Mutating an antibody Fv against a helix-turn-helix regulator

The target is a helix-turn-helix transcriptional regulator from Mesorhizobium, possibly one domain of it: MTKVEHLTPHQSREARRLLNWSRVRLAVKSSLGEGTIGDFENGRRIPRSWKLAAMRQALEGAGVVFAVGGPKLSDPPKGEAGTATPDG

The starting heavy and light chains, each numbered sequentially: VH: EVKLLESGPGLVAPSESLSITCTISGFSVTDAEISWIRQPPGKGLEWLGVIFIDGNTEFNSLFKSRLSITRDNSKSQVFLEMDSLQTDDTAMYYCAKFHSSPFSSYWGQGTSVTVSS VL: EIVMTQSPKFMSTSIGDRVNITCKATQNVGKRLTWYQQKPGQSPQALIFLATNRVTGVPARFTGSGSGTDFTLTINNVKSEDLADYFCLQFKSDQDTFGSGTKLEIK

Computed backbone of the complex, before any changes:
Amino acid sequence: MTKVEHLTPHQSREARRLLNWSRVRLAVKSSLGEGTIGDFENGRRIPRSWKLAAMRQALEGAGVVFAVGGPKLSDPPKGEAGTATPDG
Amino acid sequence: EVKLLESGPGLVAPSESLSITCTISGFSVTDAEISWIRQPPGKGLEWLGVIFIDGNTEFNSLFKSRLSITRDNSKSQVFLEMDSLQTDDTAMYYCAKFHSSPFSSYWGQGTSVTVSS
Amino acid sequence: EIVMTQSPKFMSTSIGDRVNITCKATQNVGKRLTWYQQKPGQSPQALIFLATNRVTGVPARFTGSGSGTDFTLTINNVKSEDLADYFCLQFKSDQDTFGSGTKLEIK
């Protein structure tokens, strides 16, 4: 299977669902307009490549991994696994 | 695998036109934004223009309409045309898929064009 | 037109050093800037996307910083394979512009 070259509307919607983000939140995090996000996710317009890359970067920076089976949340980074101590 | 390959004439006489073909594989040409860049010998990179996913184009203003970029979806090819070449148009010419999602750009190997009598 | 000016134009450094390469824009480009590396005889390759984000596979010793008009590429712990020309590219407008370039040589 050929790897997806850019973010798709479905991947964007699913990634936002995993993060519990609105389109406005994605727009802010990617420095794009909400209308750009909405038009993209509703299939009305194809944004420029850098905008697709910016949206993907924002989603990945928040912990989304775009795997073959679809977007998933990454494991927490090492050293950020909370403040719980193993003292029992 | 994403690949881009430039094919051009090599040698062009002054005042003649240049035509370079970018042959693409590993993605659909209509799903990509393809840019053209050149690099004169020993010098920096110079952005020439782009064809966007929707087929619209944009060009470096310094080249003032000497340029045309088109594509043929059935052949998976993008074309650069440049008119009225002069010796200072001698350069390596690249096509590239810029600003890729997720995190890279893909460049062809380049094709050398020499403008000489 | 947005002009991108890099400095230094040329830098000679030693393995293990820390190198800073700057790019200055004539207009605010936000974070719409990519850093490229061009090794001798090769096509350029992207290092840093959107000013600060490493492209997959790029070593962590490469970092990008800045926004607006002033951007820096930092190479920590320079290695022999870092011998290359380095370029920034702004893409705020539909007309992209490369920086003037920095040639990095290893002593």

All structures and outcomes here are computer predictions, and none comes from an experiment.

1. Q: The starting design, our first reference, has no reliable pose. How does predicted binding shift with heavy Ile53Tyr, heavy Tyr106Arg and light Asp96Leu? A: It shifts downward. The mutant has no reliable pose either, so contacts cannot explain the drop.

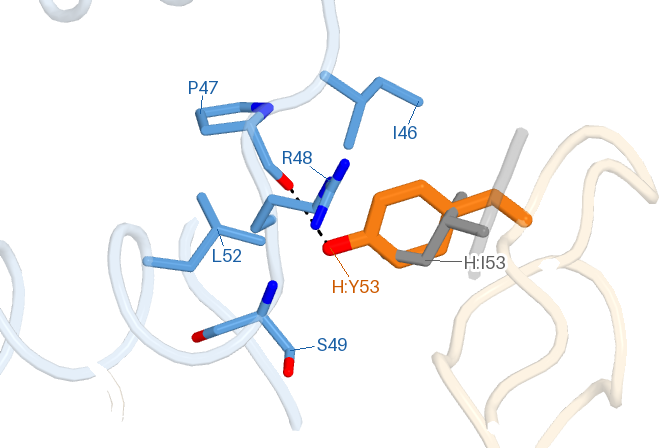
Heavy Ile53Tyr near target Ile46, Arg48 and Ser49, with the old side chain gray, the new one orange and target residues blue. These views use one predicted model apiece and draw its polar contacts as dashes; the description keeps to bonds found in a majority of the models.

2. Q: If heavy Phe27Tyr and Glu33Tyr, both in CDR-H1 and without known contacts, were the only differences, would predicted binding stay the same? A: No, it would decrease. The pose remains uncertain, leaving the cause open and the reference unchanged.

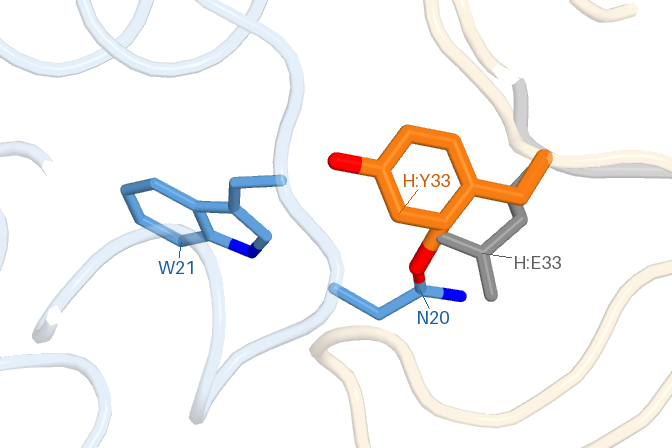
Heavy Glu33Tyr near target Asn20 and Trp21, with the old binder laid onto the new pose.

3. Q: What is the expected outcome of heavy Ile53Leu in CDR-H2 and His99Phe in CDR-H3, where contacts are likewise undefined? A: Probably improved binding. A credible pose emerges, with Leu53 against target Ile46 and Phe99 against target Ser49 and Trp50. Nonpolar packing plausibly anchors both loops, though neither mutation can be credited alone. This mutant becomes the reference.

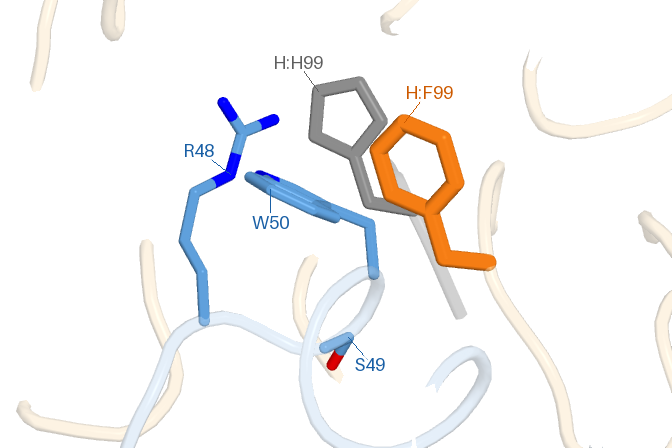
Heavy His99Phe beside target Arg48, Ser49 and Trp50.

4. Q: Light Phe91, in CDR-L3, rests on target Trp50. With Phe91Leu, would the modelled binder hold on more firmly? A: No, far less firmly. The pose becomes unreliable. Leucine is still hydrophobic, so the tryptophan seems to need the broad, flat ring of Phe91, which stays.

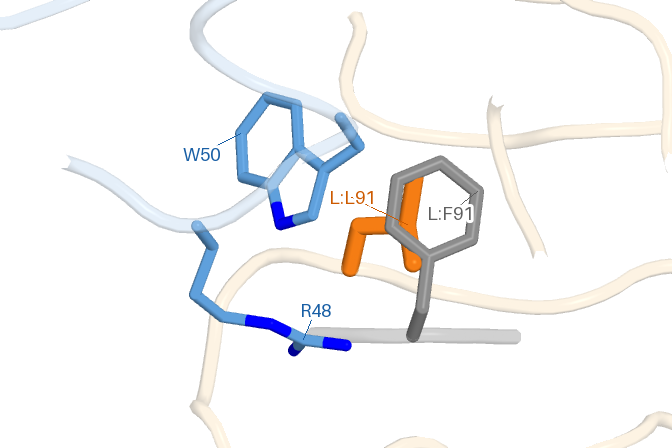
Light Phe91Leu beside target Arg48 and Trp50.

5. Q: Light Phe49, a framework residue, contacts target Trp50 and Ala53, while light Ser93 has a backbone hydrogen bond with target Arg48. Do light Phe49Ser and Ser93Phe weaken the predicted interaction? A: Yes, they weaken it, and no dependable pose remains. Losing a ring beside Trp50 or adding bulk to CDR-L3 could be responsible. Neither mutation is kept.

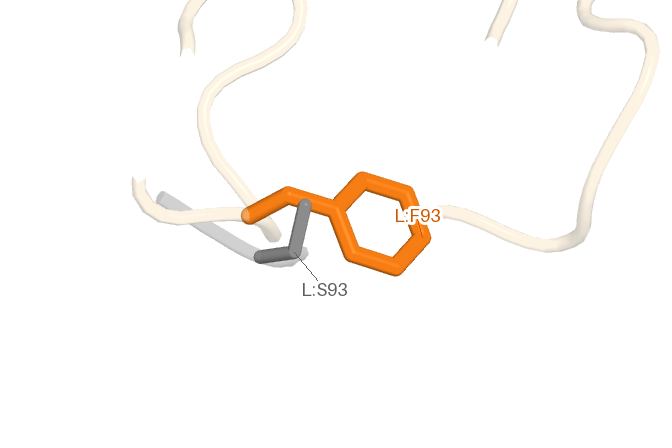
Light Ser93Phe, with no target residue close enough to draw.

6. Q: Heavy Ser100 grazes target Ala53, and heavy Tyr106 has no persistent contact. How does predicted binding move with heavy Ser100Ala and Tyr106Asn? A: It moves downward, and the pose is again uncertain. So little direct contact hardly explains this, although either residue might support the shape of CDR-H3. The reference stands.

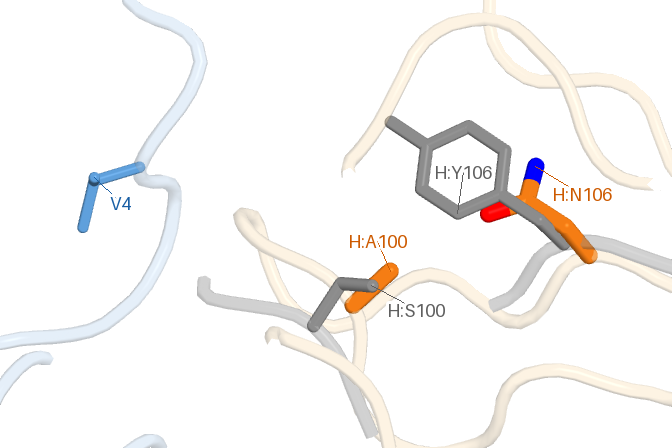
Heavy Ser100Ala and Tyr106Asn, with target Val4.

7. Q: Heavy Ser101 brushes target Glu5, His6, Ala53 and Arg56, and light Asp94 forms a salt bridge with target Arg48. With heavy Ser101Arg and light Asp94Ser, would predicted binding remain the same? A: Yes, about the same. Arg101 pairs with target Glu60 but lies against the like-charged target Arg56, while Ser94 keeps only a faint contact with Arg48. Heavy Asp31 trades packing on target His6 for a backbone hydrogen bond, and heavy Lys97 reaches Glu5 and His6. Gains and losses may cancel, and the reference is retained.

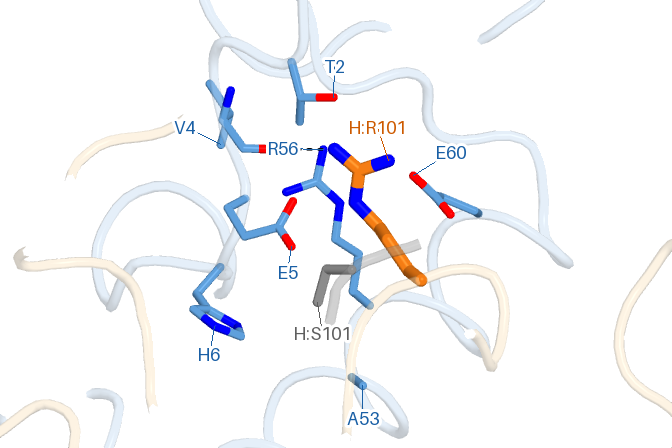
Heavy Ser101Arg among target Glu5, His6, Ala53, Arg56 and Glu60.

8. Q: Heavy Leu53 sits against target Ile46. What outcome is expected from Leu53Phe? A: Probably diminished binding. The mutant has no trustworthy pose, so leucine stays. A rigid ring may fit poorly here, which would also agree with the tyrosine in mutant 1, although that came with other mutations.

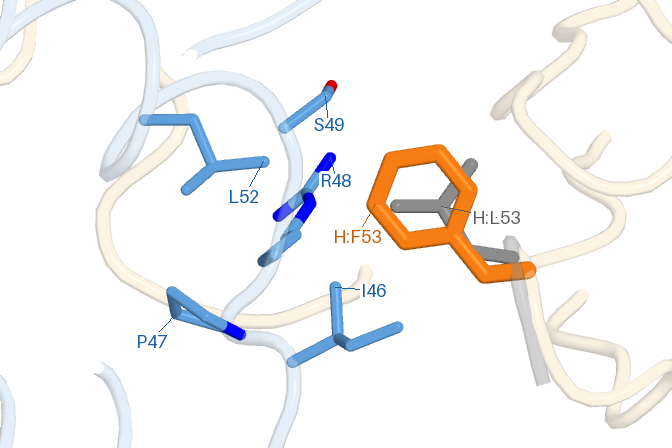
Heavy Leu53Phe near target Ile46, Arg48, Ser49 and Leu52.

9. Q: Light Asp96, in CDR-L3, forms a salt bridge with target Arg48. Would Asp96Phe give a firmer predicted hold? A: Yes, a firmer one. Phe96 makes no lasting target contact. Arg48 also loses its bridge to heavy Glu33 and pairs with heavy Asp54 instead, while heavy Asp31 stops packing on target His6. The benefit appears indirect: thinning a crowded group of acids may let Arg48 settle in a better position. This mutant becomes the reference.

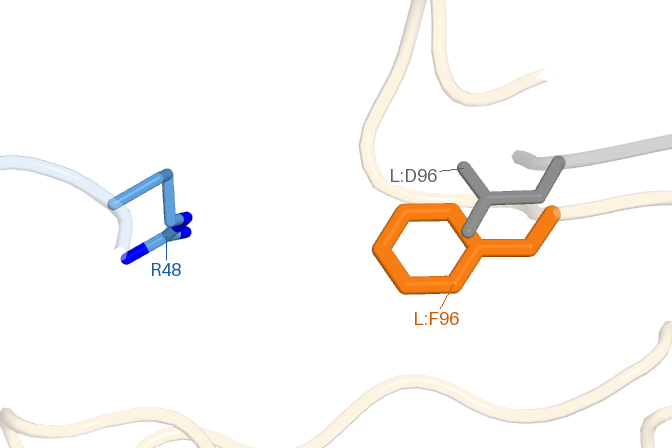
Light Asp96Phe with target Arg48.

10. Q: Light Arg32, in CDR-L1, lies against target Trp50. Does Arg32Phe weaken the modelled interaction? A: Yes, it does. Phe32 still meets Trp50, and heavy Leu53 gains contact with target Ser49, so the contacts do not explain the loss. Arginine, which is kept, may offer the indole ring a cation–π interaction that phenylalanine cannot.

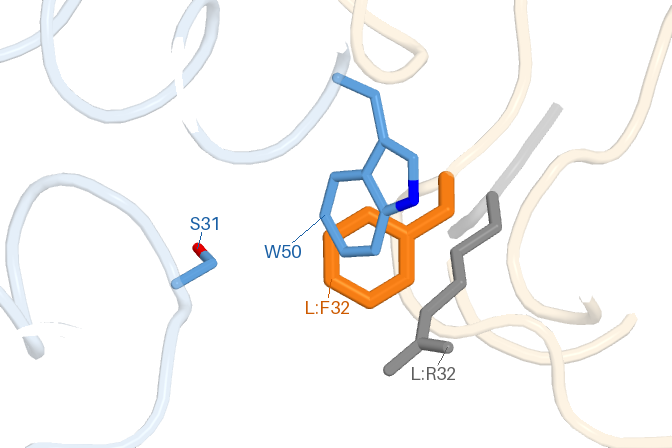
Light Arg32Phe beside target Ser31 and Trp50.

11. Q: Neither heavy Thr30 in CDR-H1 nor heavy Asn56 in CDR-H2 consistently touches the target. How does predicted binding respond to Thr30Ala and Asn56Arg? A: It falls sharply. The new heavy Arg56 just reaches target Arg48, which leaves heavy Asp54, pairs again with heavy Glu33 and contacts light Phe96. The added positive charge may displace Arg48, though a role for Ala30 cannot be excluded. Both mutations are dropped.

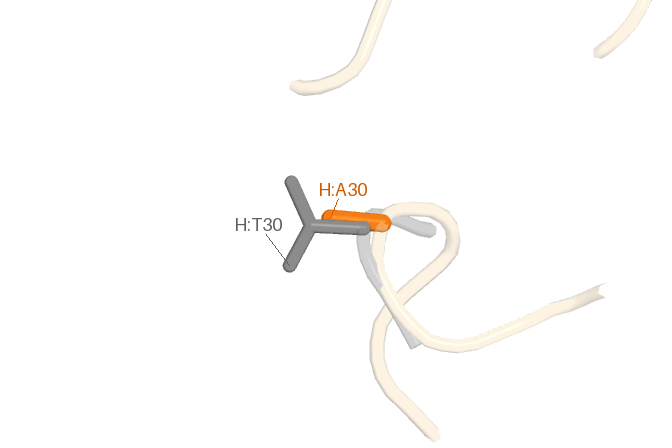
Heavy Thr30Ala, with no target residue within drawing distance.

12. Q: Heavy Ser104 (CDR-H3), light Val55 (CDR-L2) and light Lys92 (CDR-L3) all lack stable target contacts. With heavy Ser104Lys, light Val55His and light Lys92Arg, would predicted binding stay the same? A: No, it would increase. The new residues make no stable contacts either, but the pose shifts. Heavy Pro102 and light Phe49 now meet target Gln57, and heavy Leu53 meets target Ser49, while light Phe49 and Leu50 leave target Trp50. The loops may seat better along the target helix, through a mutation or combination we cannot identify. All three enter the reference.

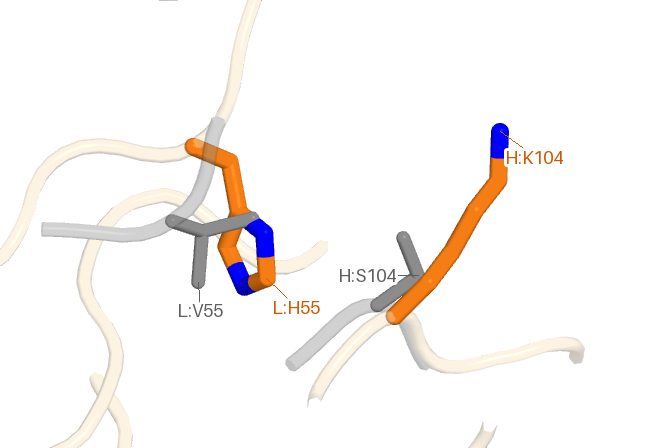
Heavy Ser104Lys and light Val55His, with no target residue near enough to show.

13. Q: Heavy Pro102 lies on target Ala53, Arg56 and Gln57, light Arg32 lies on target Trp50, and light Val29 has no regular contact. What is expected from heavy Pro102Gly with light Val29Ile and Arg32Phe? A: Probably little change in binding. Gly102 loses the proline's contacts, Ile29 adds none, and Phe32 stays on Trp50. Heavy Phe103 now reaches Trp50 too, perhaps because glycine loosens CDR-H3, and this may offset the losses. The reference is unchanged.

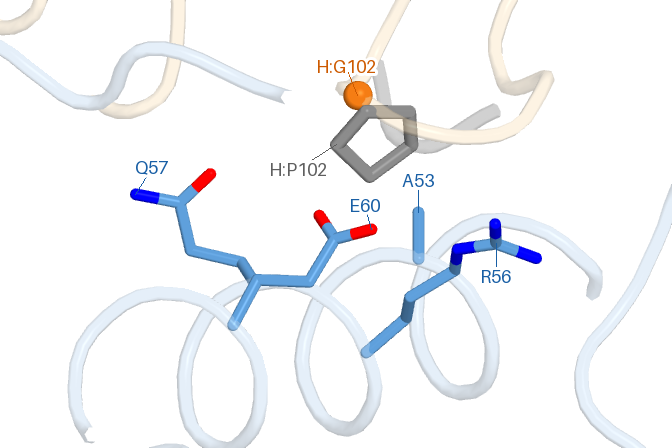
Heavy Pro102Gly near target Ala53, Arg56, Gln57 and Glu60.

14. Q: Light Arg32 still rests on target Trp50 in this reference. With Arg32Phe alone, would the modelled binder grip more firmly? A: No, much less firmly. Phe32 touches target Ser31 and Trp50, and light Phe91 gains a backbone hydrogen bond with Trp50. However, heavy Leu53 loses target Ser49, and heavy Lys97 loses its hydrogen bond to target His6. The ring may pull the interface away from these heavy-chain contacts, and the accompanying mutations in mutant 13 apparently masked its cost. Arginine stays.

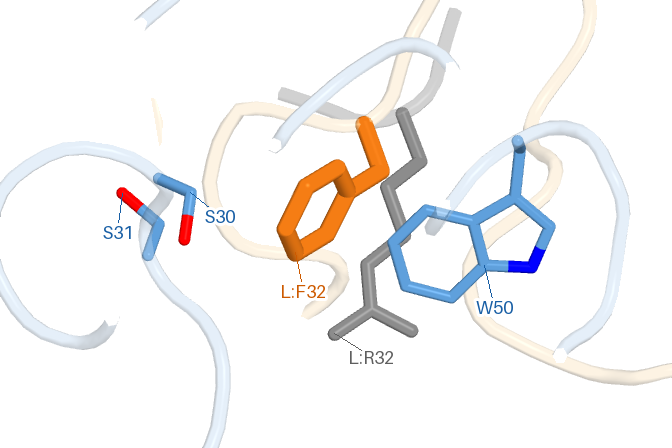
Light Arg32Phe beside target Ser30, Ser31 and Trp50.

15. Q: Heavy Ala32, in CDR-H1, has no sustained target contact. Does Ala32Ser weaken the predicted interaction? A: Yes, it weakens it, and alanine is retained. Ser32 makes no sustained contact either, so the interface offers no explanation. The hydroxyl might disturb the loop's own packing.

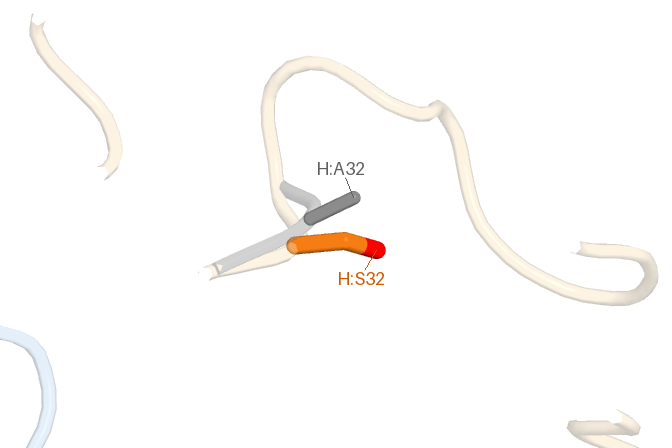
Heavy Ala32Ser, with no target residue close enough to appear.

The best design is mutant 12, predicted to bind far better than the start and with a confident interface. It carries heavy Ile53Leu, His99Phe and Ser104Lys, and light Val55His, Lys92Arg and Asp96Phe: VH: EVKLLESGPGLVAPSESLSITCTISGFSVTDAEISWIRQPPGKGLEWLGVIFLDGNTEFNSLFKSRLSITRDNSKSQVFLEMDSLQTDDTAMYYCAKFFSSPFKSYWGQGTSVTVSS VL: EIVMTQSPKFMSTSIGDRVNITCKATQNVGKRLTWYQQKPGQSPQALIFLATNRHTGVPARFTGSGSGTDFTLTINNVKSEDLADYFCLQFRSDQFTFGSGTKLEIK

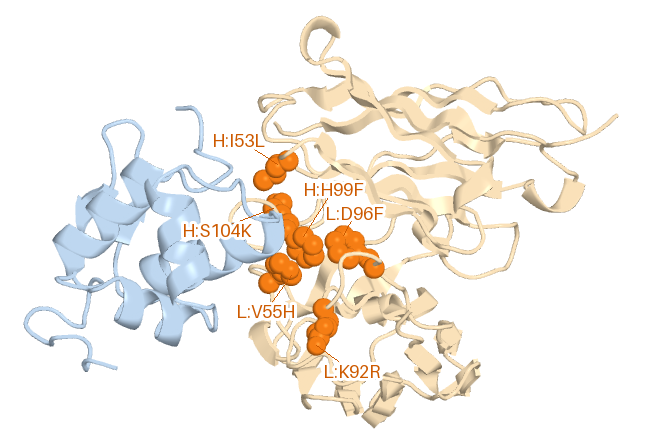
The final complex, with the target pale blue, the binder pale orange and side chains that differ from the start as orange spheres.

The predictions favor surrounding target Trp50 with the aromatic rings of heavy Phe99 and light Phe91, together with light Arg32. Target Arg48 is held by the acids heavy Asp54 and light Asp94 and flanked by heavy Phe52. Heavy Leu53 supplies an aliphatic surface for target Ile46 and Ser49, and heavy Glu33 hydrogen-bonds to Ser49. The helix face from target Ala53 to Gln57 takes nonpolar cover from heavy Pro102, heavy Phe103 and light Phe49. Target Glu5 and His6 take hydrogen bonds from heavy Ser100, Lys97 and Asp31, with heavy Phe27 resting on Glu5.

The predictions disfavor leucine at light 91, serine at heavy 32, and phenylalanine alone at heavy 53 or light 32. Extra positive charge near Arg48 is also suspect. Yet more acid is not always better there: light 96 does better as phenylalanine than as aspartate, despite giving up a salt bridge.